# Antibody design against a Macrococcus DUF2922 protein

The target was a DUF2922 domain-containing protein from Macrococcus, possibly a single domain of it. Its site was a largely hydrophobic surface spanning strands, helix and adjoining loops.

Target: MKNLQMNFLTDTGKNYTFTVNQPKHDLTRETVLSVMESIVNSKYFITTAGVPVSIKSAKLVDKVETILFDLEEK

Starting antibody Fv: VH: QVQLVQSGAEVKKPGSSVKVSCKASGGKFRRSTIGWVRQAPGQGLEWMGVILVVINFLDYPQRFQGRVTITADESTATAYMELRSLRSDDTAVYYCARDDGPSIFYFDMEYWGQGTLVTVSS VL: DIQMTQSPSSLSASVGDRVTITCRASDMDNGPINWYQHKPGEAPKLLIYSADNLATGVPSRFSGSGSGTDFTLTINNLQPEDFATYYCQQVLGLTTSFGGGTKVEIK

In silico complex, binder last:
Amino acid sequence: MKNLQMNFLTDTGKNYTFTVNQPKHDLTRETVLSVMESIVNSKYFITTAGVPVSIKSAKLVDKVETILFDLEEK
Amino acid sequence: QVQLVQSGAEVKKPGSSVKVSCKASGGKFRRSTIGWVRQAPGQGLEWMGVILVVINFLDYPQRFQGRVTITADESTATAYMELRSLRSDDTAVYYCARDDGPSIFYFDMEYWGQGTLVTVSS
Amino acid sequence: DIQMTQSPSSLSASVGDRVTITCRASDMDNGPINWYQHKPGEAPKLLIYSADNLATGVPSRFSGSGSGTDFTLTINNLQPEDFATYYCQQVLGLTTSFGGGTKVEIK
């Protein structure tokens, strides 16, 4: 359940998050930065939030759920 | 120059799976986007999915979601496409295609494999 | 999923003709459009990328135009080697789809 989230600022002033499900387990800061720079320097990467123009942050998110109870049968 | 060499033709039975390989030479495999396209007899080109190798980004069209798996092995510079639960209408020529260099987010696929014929019959 | 409507599905033409093929996106998608040539027994060949840029080694008799949802491929002075099926492709991020194709046949 690990996701890579790469956050950008767009030309409309909005945040855009590019999410990779099940990323490589050995990602480095250098690799992630290189991909994010490629996105910002791409003349063809268009999103609904606008065109990414600068890098903000990146994080690996590993969600663990512990069920305390579930009253729903089935 | 970038070259893509695919595995040979296969004959499969309905209900089985097929895994087509696509070995790349030249360029930087790790930085590449590798897409998969098929063409059934008398049909147009059909998109099957993509991998951005360096981060393992994967995307599949909804019609193939759950049936197709695309992987890459950086040590051998080889991408793979596996199609499961084969039906006779999966008979087609399967292509890998690669966009190399800084335009990793476009499928202006300049380099193509030679194609792999997969025939699904009983 | 991206859906493309390509027209005509086929056309007949003579050597020397000017041929125009159109491609329409189904919605307000603004991703770039690429064009491919495909001949039986060969892999597809990239002709035009990002609406109007010629790919390496493609003759200048090929051109692309359009924006928004409507795009065209034009072949001027059609040559014998140009009889093939042509496909548009729209790309949005890393999501893509192909048009249905246009078969260009000898009249």

HC and LC mark the antibody's heavy and light chains, each numbered sequentially. All structures and outcomes were computational predictions, and none was checked by experiment.

## HC CDR2 and the contacts around target Y44

The starting Fv, as the initial working design, received I to R at HC position 55, F to T at HC position 57 and S to I at LC position 50. HC I55 had rested against target V20, L27 and V35, HC F57 against target F18 and V20, and LC S50 against target Y44. The predicted loss was large, with no reliable placement of the antibody. A charge among hydrophobic residues was one plausible cause.

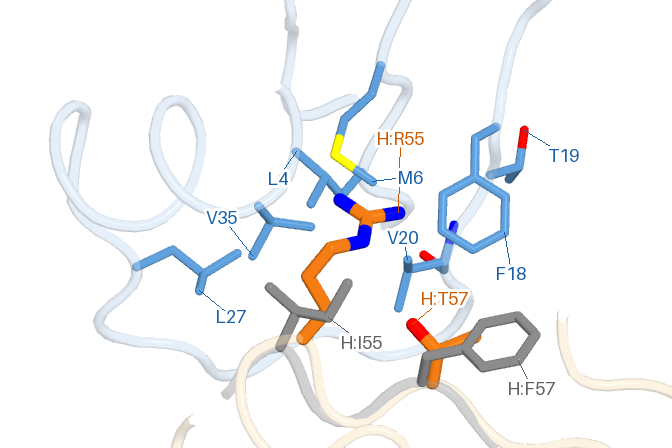
HC positions 55 (I to R) and 57 (F to T) on the earlier pose, with old side chains gray, new ones orange and target residues, including F18, V20 and V35, blue. Throughout, dashed lines are the polar contacts of just the one model drawn; the text follows the consensus of the predictions, so the two can differ.

Another design made three HC changes: N to Y at position 56, F to V at position 57 and Y to F at position 106. HC N56 had hydrogen-bonded to the target Q22 backbone, HC F57 had covered target F18 and V20, and HC Y106 had contacted target K43 and Y44 while hydrogen-bonding to the Y44 and F45 backbone. It came out far behind in the prediction and could not be confidently positioned. Lost hydrogen bonds may have contributed.

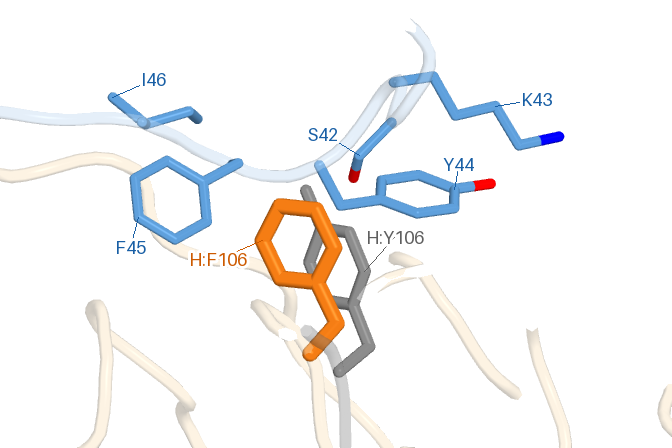
Y to F at HC position 106, overlaid on the earlier pose beside target Y44 and F45.

Next came P to A at LC position 32, which had leaned on target Y44, and L to I at LC position 92, which had grazed target I46. The modelled interaction got stronger, making this the working design. LC A32 only brushed target Y44 and I46, while LC I92 settled against target T47, a possible source of the gain.

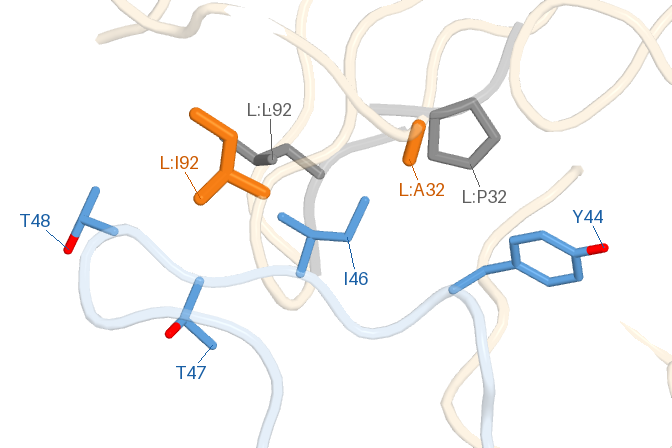
LC positions 92 (L to I) and 32 (P to A), near target Y44 and T47.

F to A at HC position 57, over target F18 and V20, accompanied I to H at HC position 104, against target S38. The pair was predicted to stabilize the complex and was kept. HC A57 retained both partners, HC H104 met target Y44, and LC L94 reached target F18. Removing the phenyl ring perhaps let the LC approach.

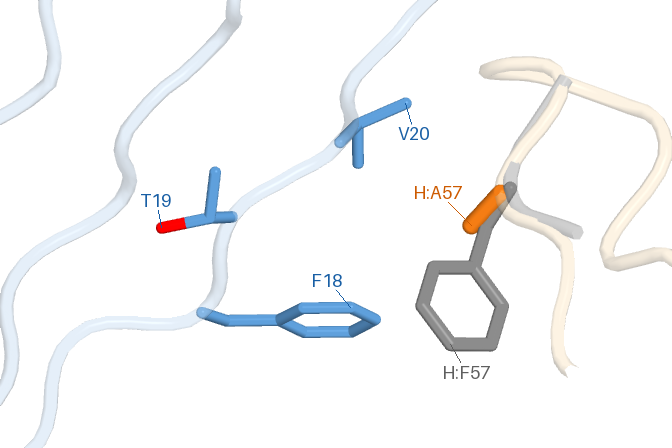
F to A at HC position 57, beside target F18 and V20.

## The target helix and its neighboring pocket

One design paired I to T at HC position 55, among target V20, L27 and V35, with S to L at LC position 50, against target Y44. Predicted binding was greatly reduced, and both were dropped. LC L50 kept its contact; HC T55 gained a backbone hydrogen bond with target K24 but lost L27. The smaller, polar threonine probably suited this pocket poorly, though it was not tested alone.

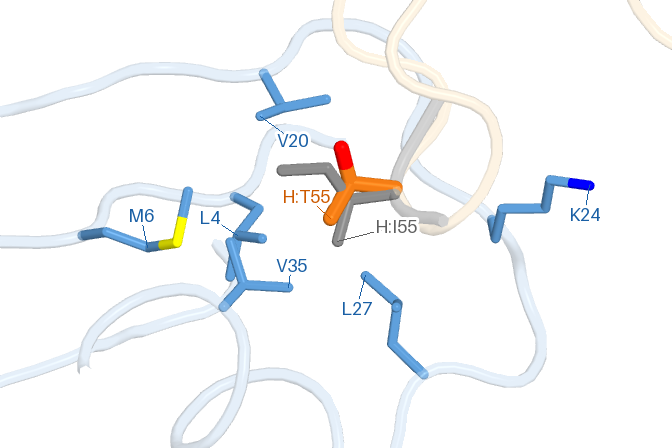
I to T at HC position 55, among target V20, L27 and V35.

Three HC changes followed: R to N at position 31, G to I at position 101 and P to D at position 102. Only HC R31 had held a steady contact, a hydrogen bond to target S34. A predicted gain made this the working design. HC N31 and D102 made no lasting contact, but HC I101 lay against target V35 and S38, suggesting that added packing outweighed the lost bond.

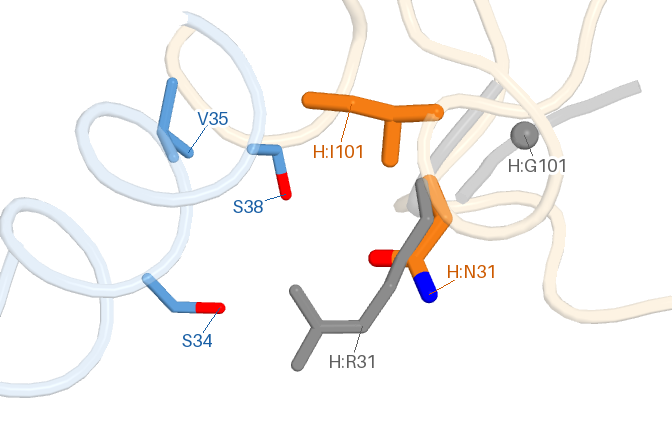
HC positions 101 (G to I) and 31 (R to N), near target S34, V35 and S38.

V to W at HC position 54 came with I to M at HC position 101. The valine had skimmed target K24, L27, T31 and V35; the isoleucine had covered target V35 and S38. The modelled interaction got weaker, so neither stayed. HC W54 contacted target S34 and V35 and made a backbone hydrogen bond to K24, but HC M101 disengaged, which may have cost more.

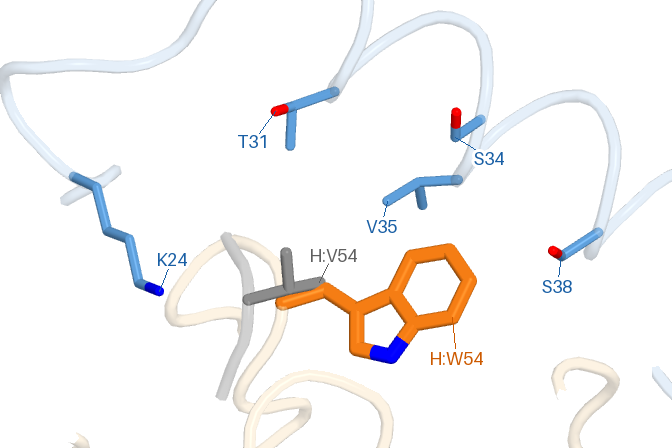
V to W at HC position 54, near target K24, S34 and V35.

## The CDR3 loops and target F18 and F45

F to L at HC position 107 and D to A at HC position 108 replaced residues without steady target contacts. Predicted binding was essentially unchanged, and the working design stood. Neither replacement engaged the target, which likely explained the indifference.

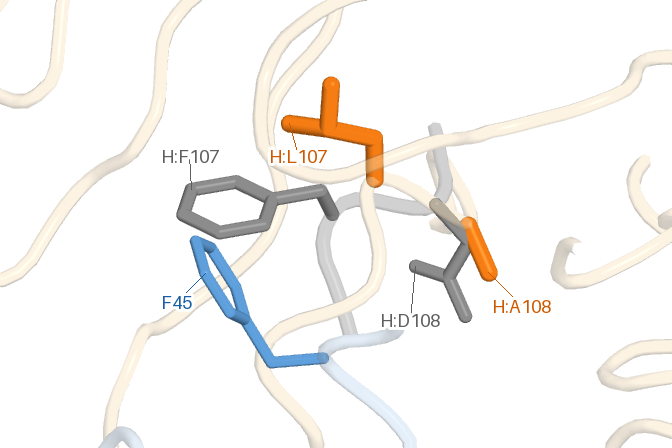
HC positions 107 (F to L) and 108 (D to A), with target F45.

F to W at the noncontacting HC position 107 was combined with L to W at LC position 94, against target F18. The design came out about level in the prediction and was not adopted. LC W94 kept that contact, apparently doing the leucine's job. Elsewhere, target K24 gained a backbone hydrogen bond with HC I55 but lay near the like-charged HC R30.

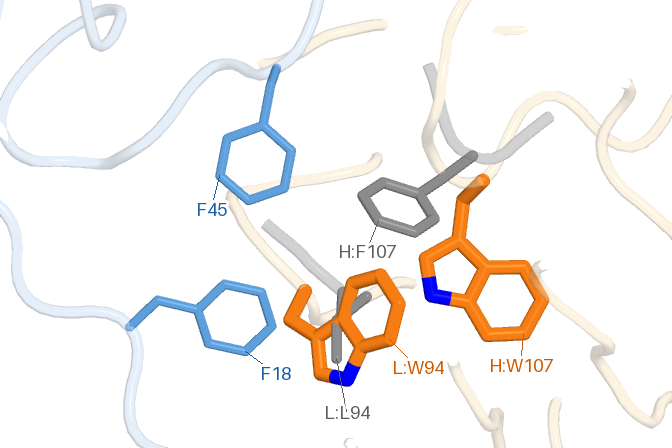
LC position 94 (L to W) and HC position 107 (F to W), with target F18 and F45.

A to P at HC position 57, on target F18 and V20, joined N to D at LC position 30 and N to S at LC position 53, which had grazed target I46 and Y44 respectively. A large predicted loss ruled them out. HC P57 only brushed target V20, LC D30 stayed peripheral and LC S53 lost touch. HC I55 traded target L27 for L4 and a K24 backbone bond, HC V54 gained target T31, and HC I101 left target S38. Proline's constrained backbone may have distorted HC CDR2.

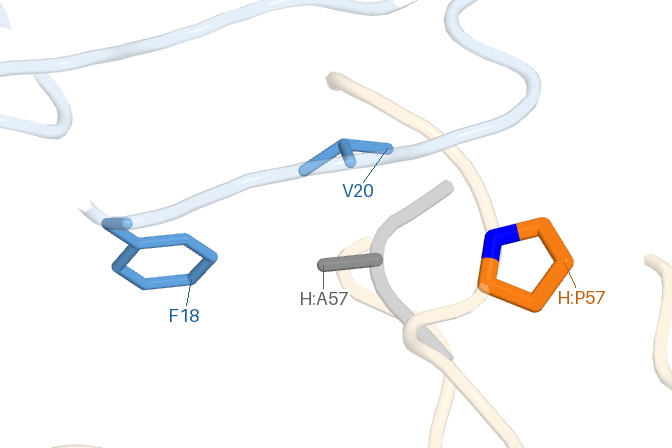
A to P at HC position 57, beside target F18 and V20.

Another design carried F to W at HC position 105 and G to A at LC position 93. The phenylalanine had nestled among target S38, I39, S42 and F45; the glycine had shared a backbone hydrogen bond with target I46. Predicted binding hardly moved, and neither was retained. LC A93 kept its bond and added target F45, while HC W105 lay on target Y44 and F45. HC I101 lost target V35, and HC R30 neared target K24. Added loop contacts possibly offset lost helix contacts.

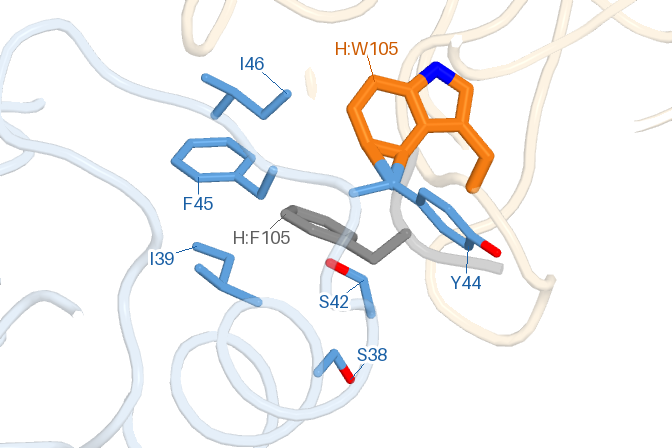
F to W at HC position 105, near target I39, Y44 and F45.

## The HC CDR2 tip and the LC edge

I to W at HC position 55 was paired with N to F at HC position 56. The isoleucine had sat among target M6, V20, L27 and V35, and the asparagine had bonded to the target Q22 backbone. These changes were predicted to destabilize the complex severely and were discarded. No trustworthy pose emerged; excess bulk or the loss of asparagine's bond could have been responsible.

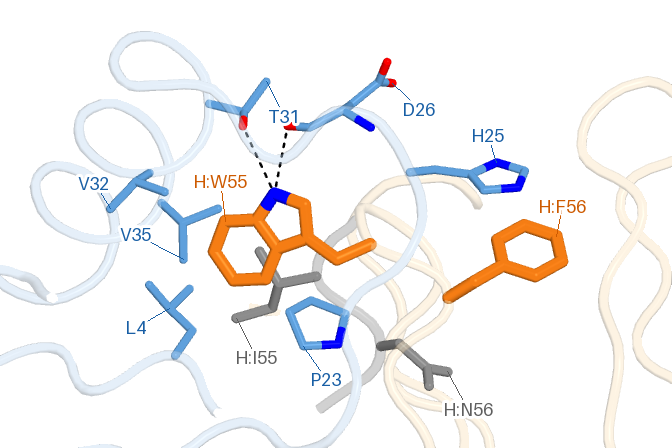
HC positions 55 (I to W) and 56 (N to F), with target L4, P23 and V35.

F to A at the noncontacting HC position 107 came with G to Y at LC position 31, which had skimmed target I46, and I to P at LC position 92, against target T47. The modelled interaction got much weaker, leaving the working design in place. LC Y31 pressed on target I46, LC P92 merely grazed it and lost T47, and HC R30 approached target K24. Proline may have compromised the fit of LC CDR3.

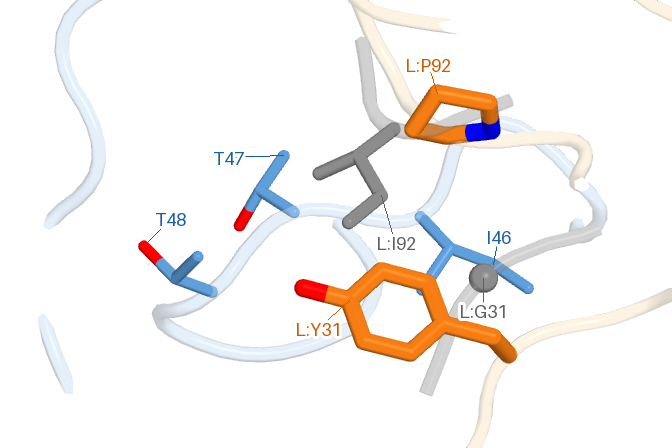
LC positions 92 (I to P) and 31 (G to Y), near target I46 and T47.

One design combined I to L at HC position 55, in the hydrophobic pocket, F to L at the noncontacting HC position 107, and I to L at LC position 92, on target T47. With no clear predicted gain or loss, it was set aside. HC L55 kept the pocket contacts, adding target L4 and a K24 backbone bond. LC L92 contacted target T47 and T48, while HC I101 lost target V35. Similar aliphatic side chains seemed interchangeable here.

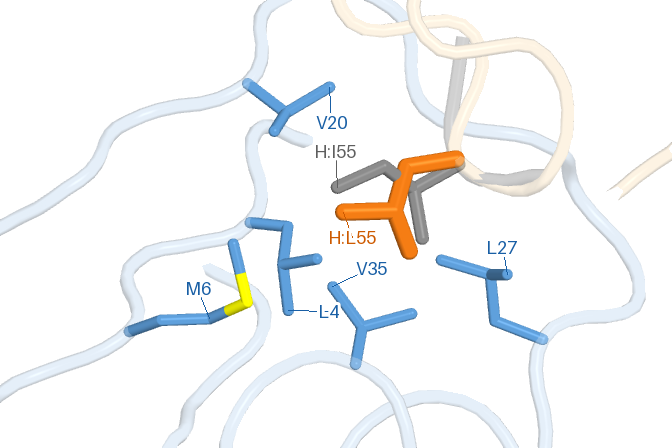
I to L at HC position 55, among target M6, V20, L27 and V35.

N to V at LC position 53, lightly touching target Y44, accompanied G to E at LC position 93, backbone-bonded to target I46. Predicted binding stayed about the same, and neither was carried forward. LC E93 kept that bond, hydrogen-bonded to target Y16 and lay against Y16, F45 and T47. LC V53 disengaged, and HC I55 lost target M6. The contacts did not clearly explain the absence of a gain.

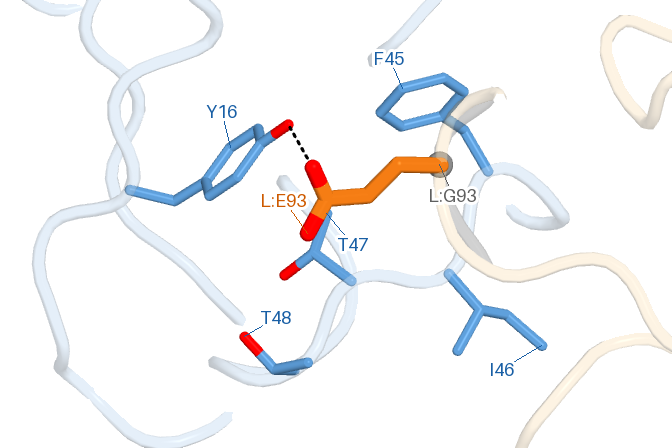
G to E at LC position 93, near target Y16, F45 and I46.

## What the target wanted

The best design came out far ahead of the start in the prediction. It carried HC N31, A57, I101, D102 and H104 with LC A32 and I92, none tested singly.

Final Fv: VH: QVQLVQSGAEVKKPGSSVKVSCKASGGKFRNSTIGWVRQAPGQGLEWMGVILVVINALDYPQRFQGRVTITADESTATAYMELRSLRSDDTAVYYCARDDIDSHFYFDMEYWGQGTLVTVSS VL: DIQMTQSPSSLSASVGDRVTITCRASDMDNGAINWYQHKPGEAPKLLIYSADNLATGVPSRFSGSGSGTDFTLTINNLQPEDFATYYCQQVIGLTTSFGGGTKVEIK

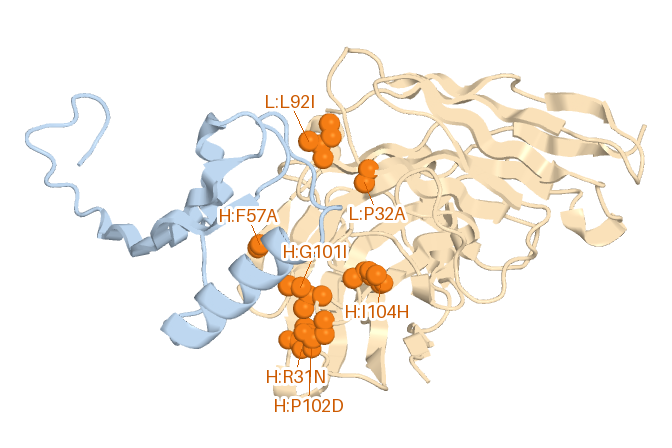
The final complex, with the target pale blue, the antibody pale orange and changed side chains as orange spheres.

The predictions favored a medium aliphatic residue, isoleucine or leucine, at HC position 55, facing target M6, V20, L27 and V35. Alanine sufficed at HC position 57, sharing target F18 with LC L94. Hydrophobic HC I101 and F105 covered the helix, LC I92 met target T47, and LC Y49 and S50 met target Y44. Hydrogen bonds involving backbone atoms joined HC V53 to target K24, HC N56 to target Q22 and LC G93 to target I46, while HC E74 formed a salt bridge with target K24.

The predictions disfavored designs with charged, polar or very bulky residues at HC position 55, aromatics at HC position 56, or proline at HC position 57 or LC position 92, though each came with other changes. Designs with larger side chains at HC position 105 or LC positions 93 and 94 were tolerated but offered no predicted gain.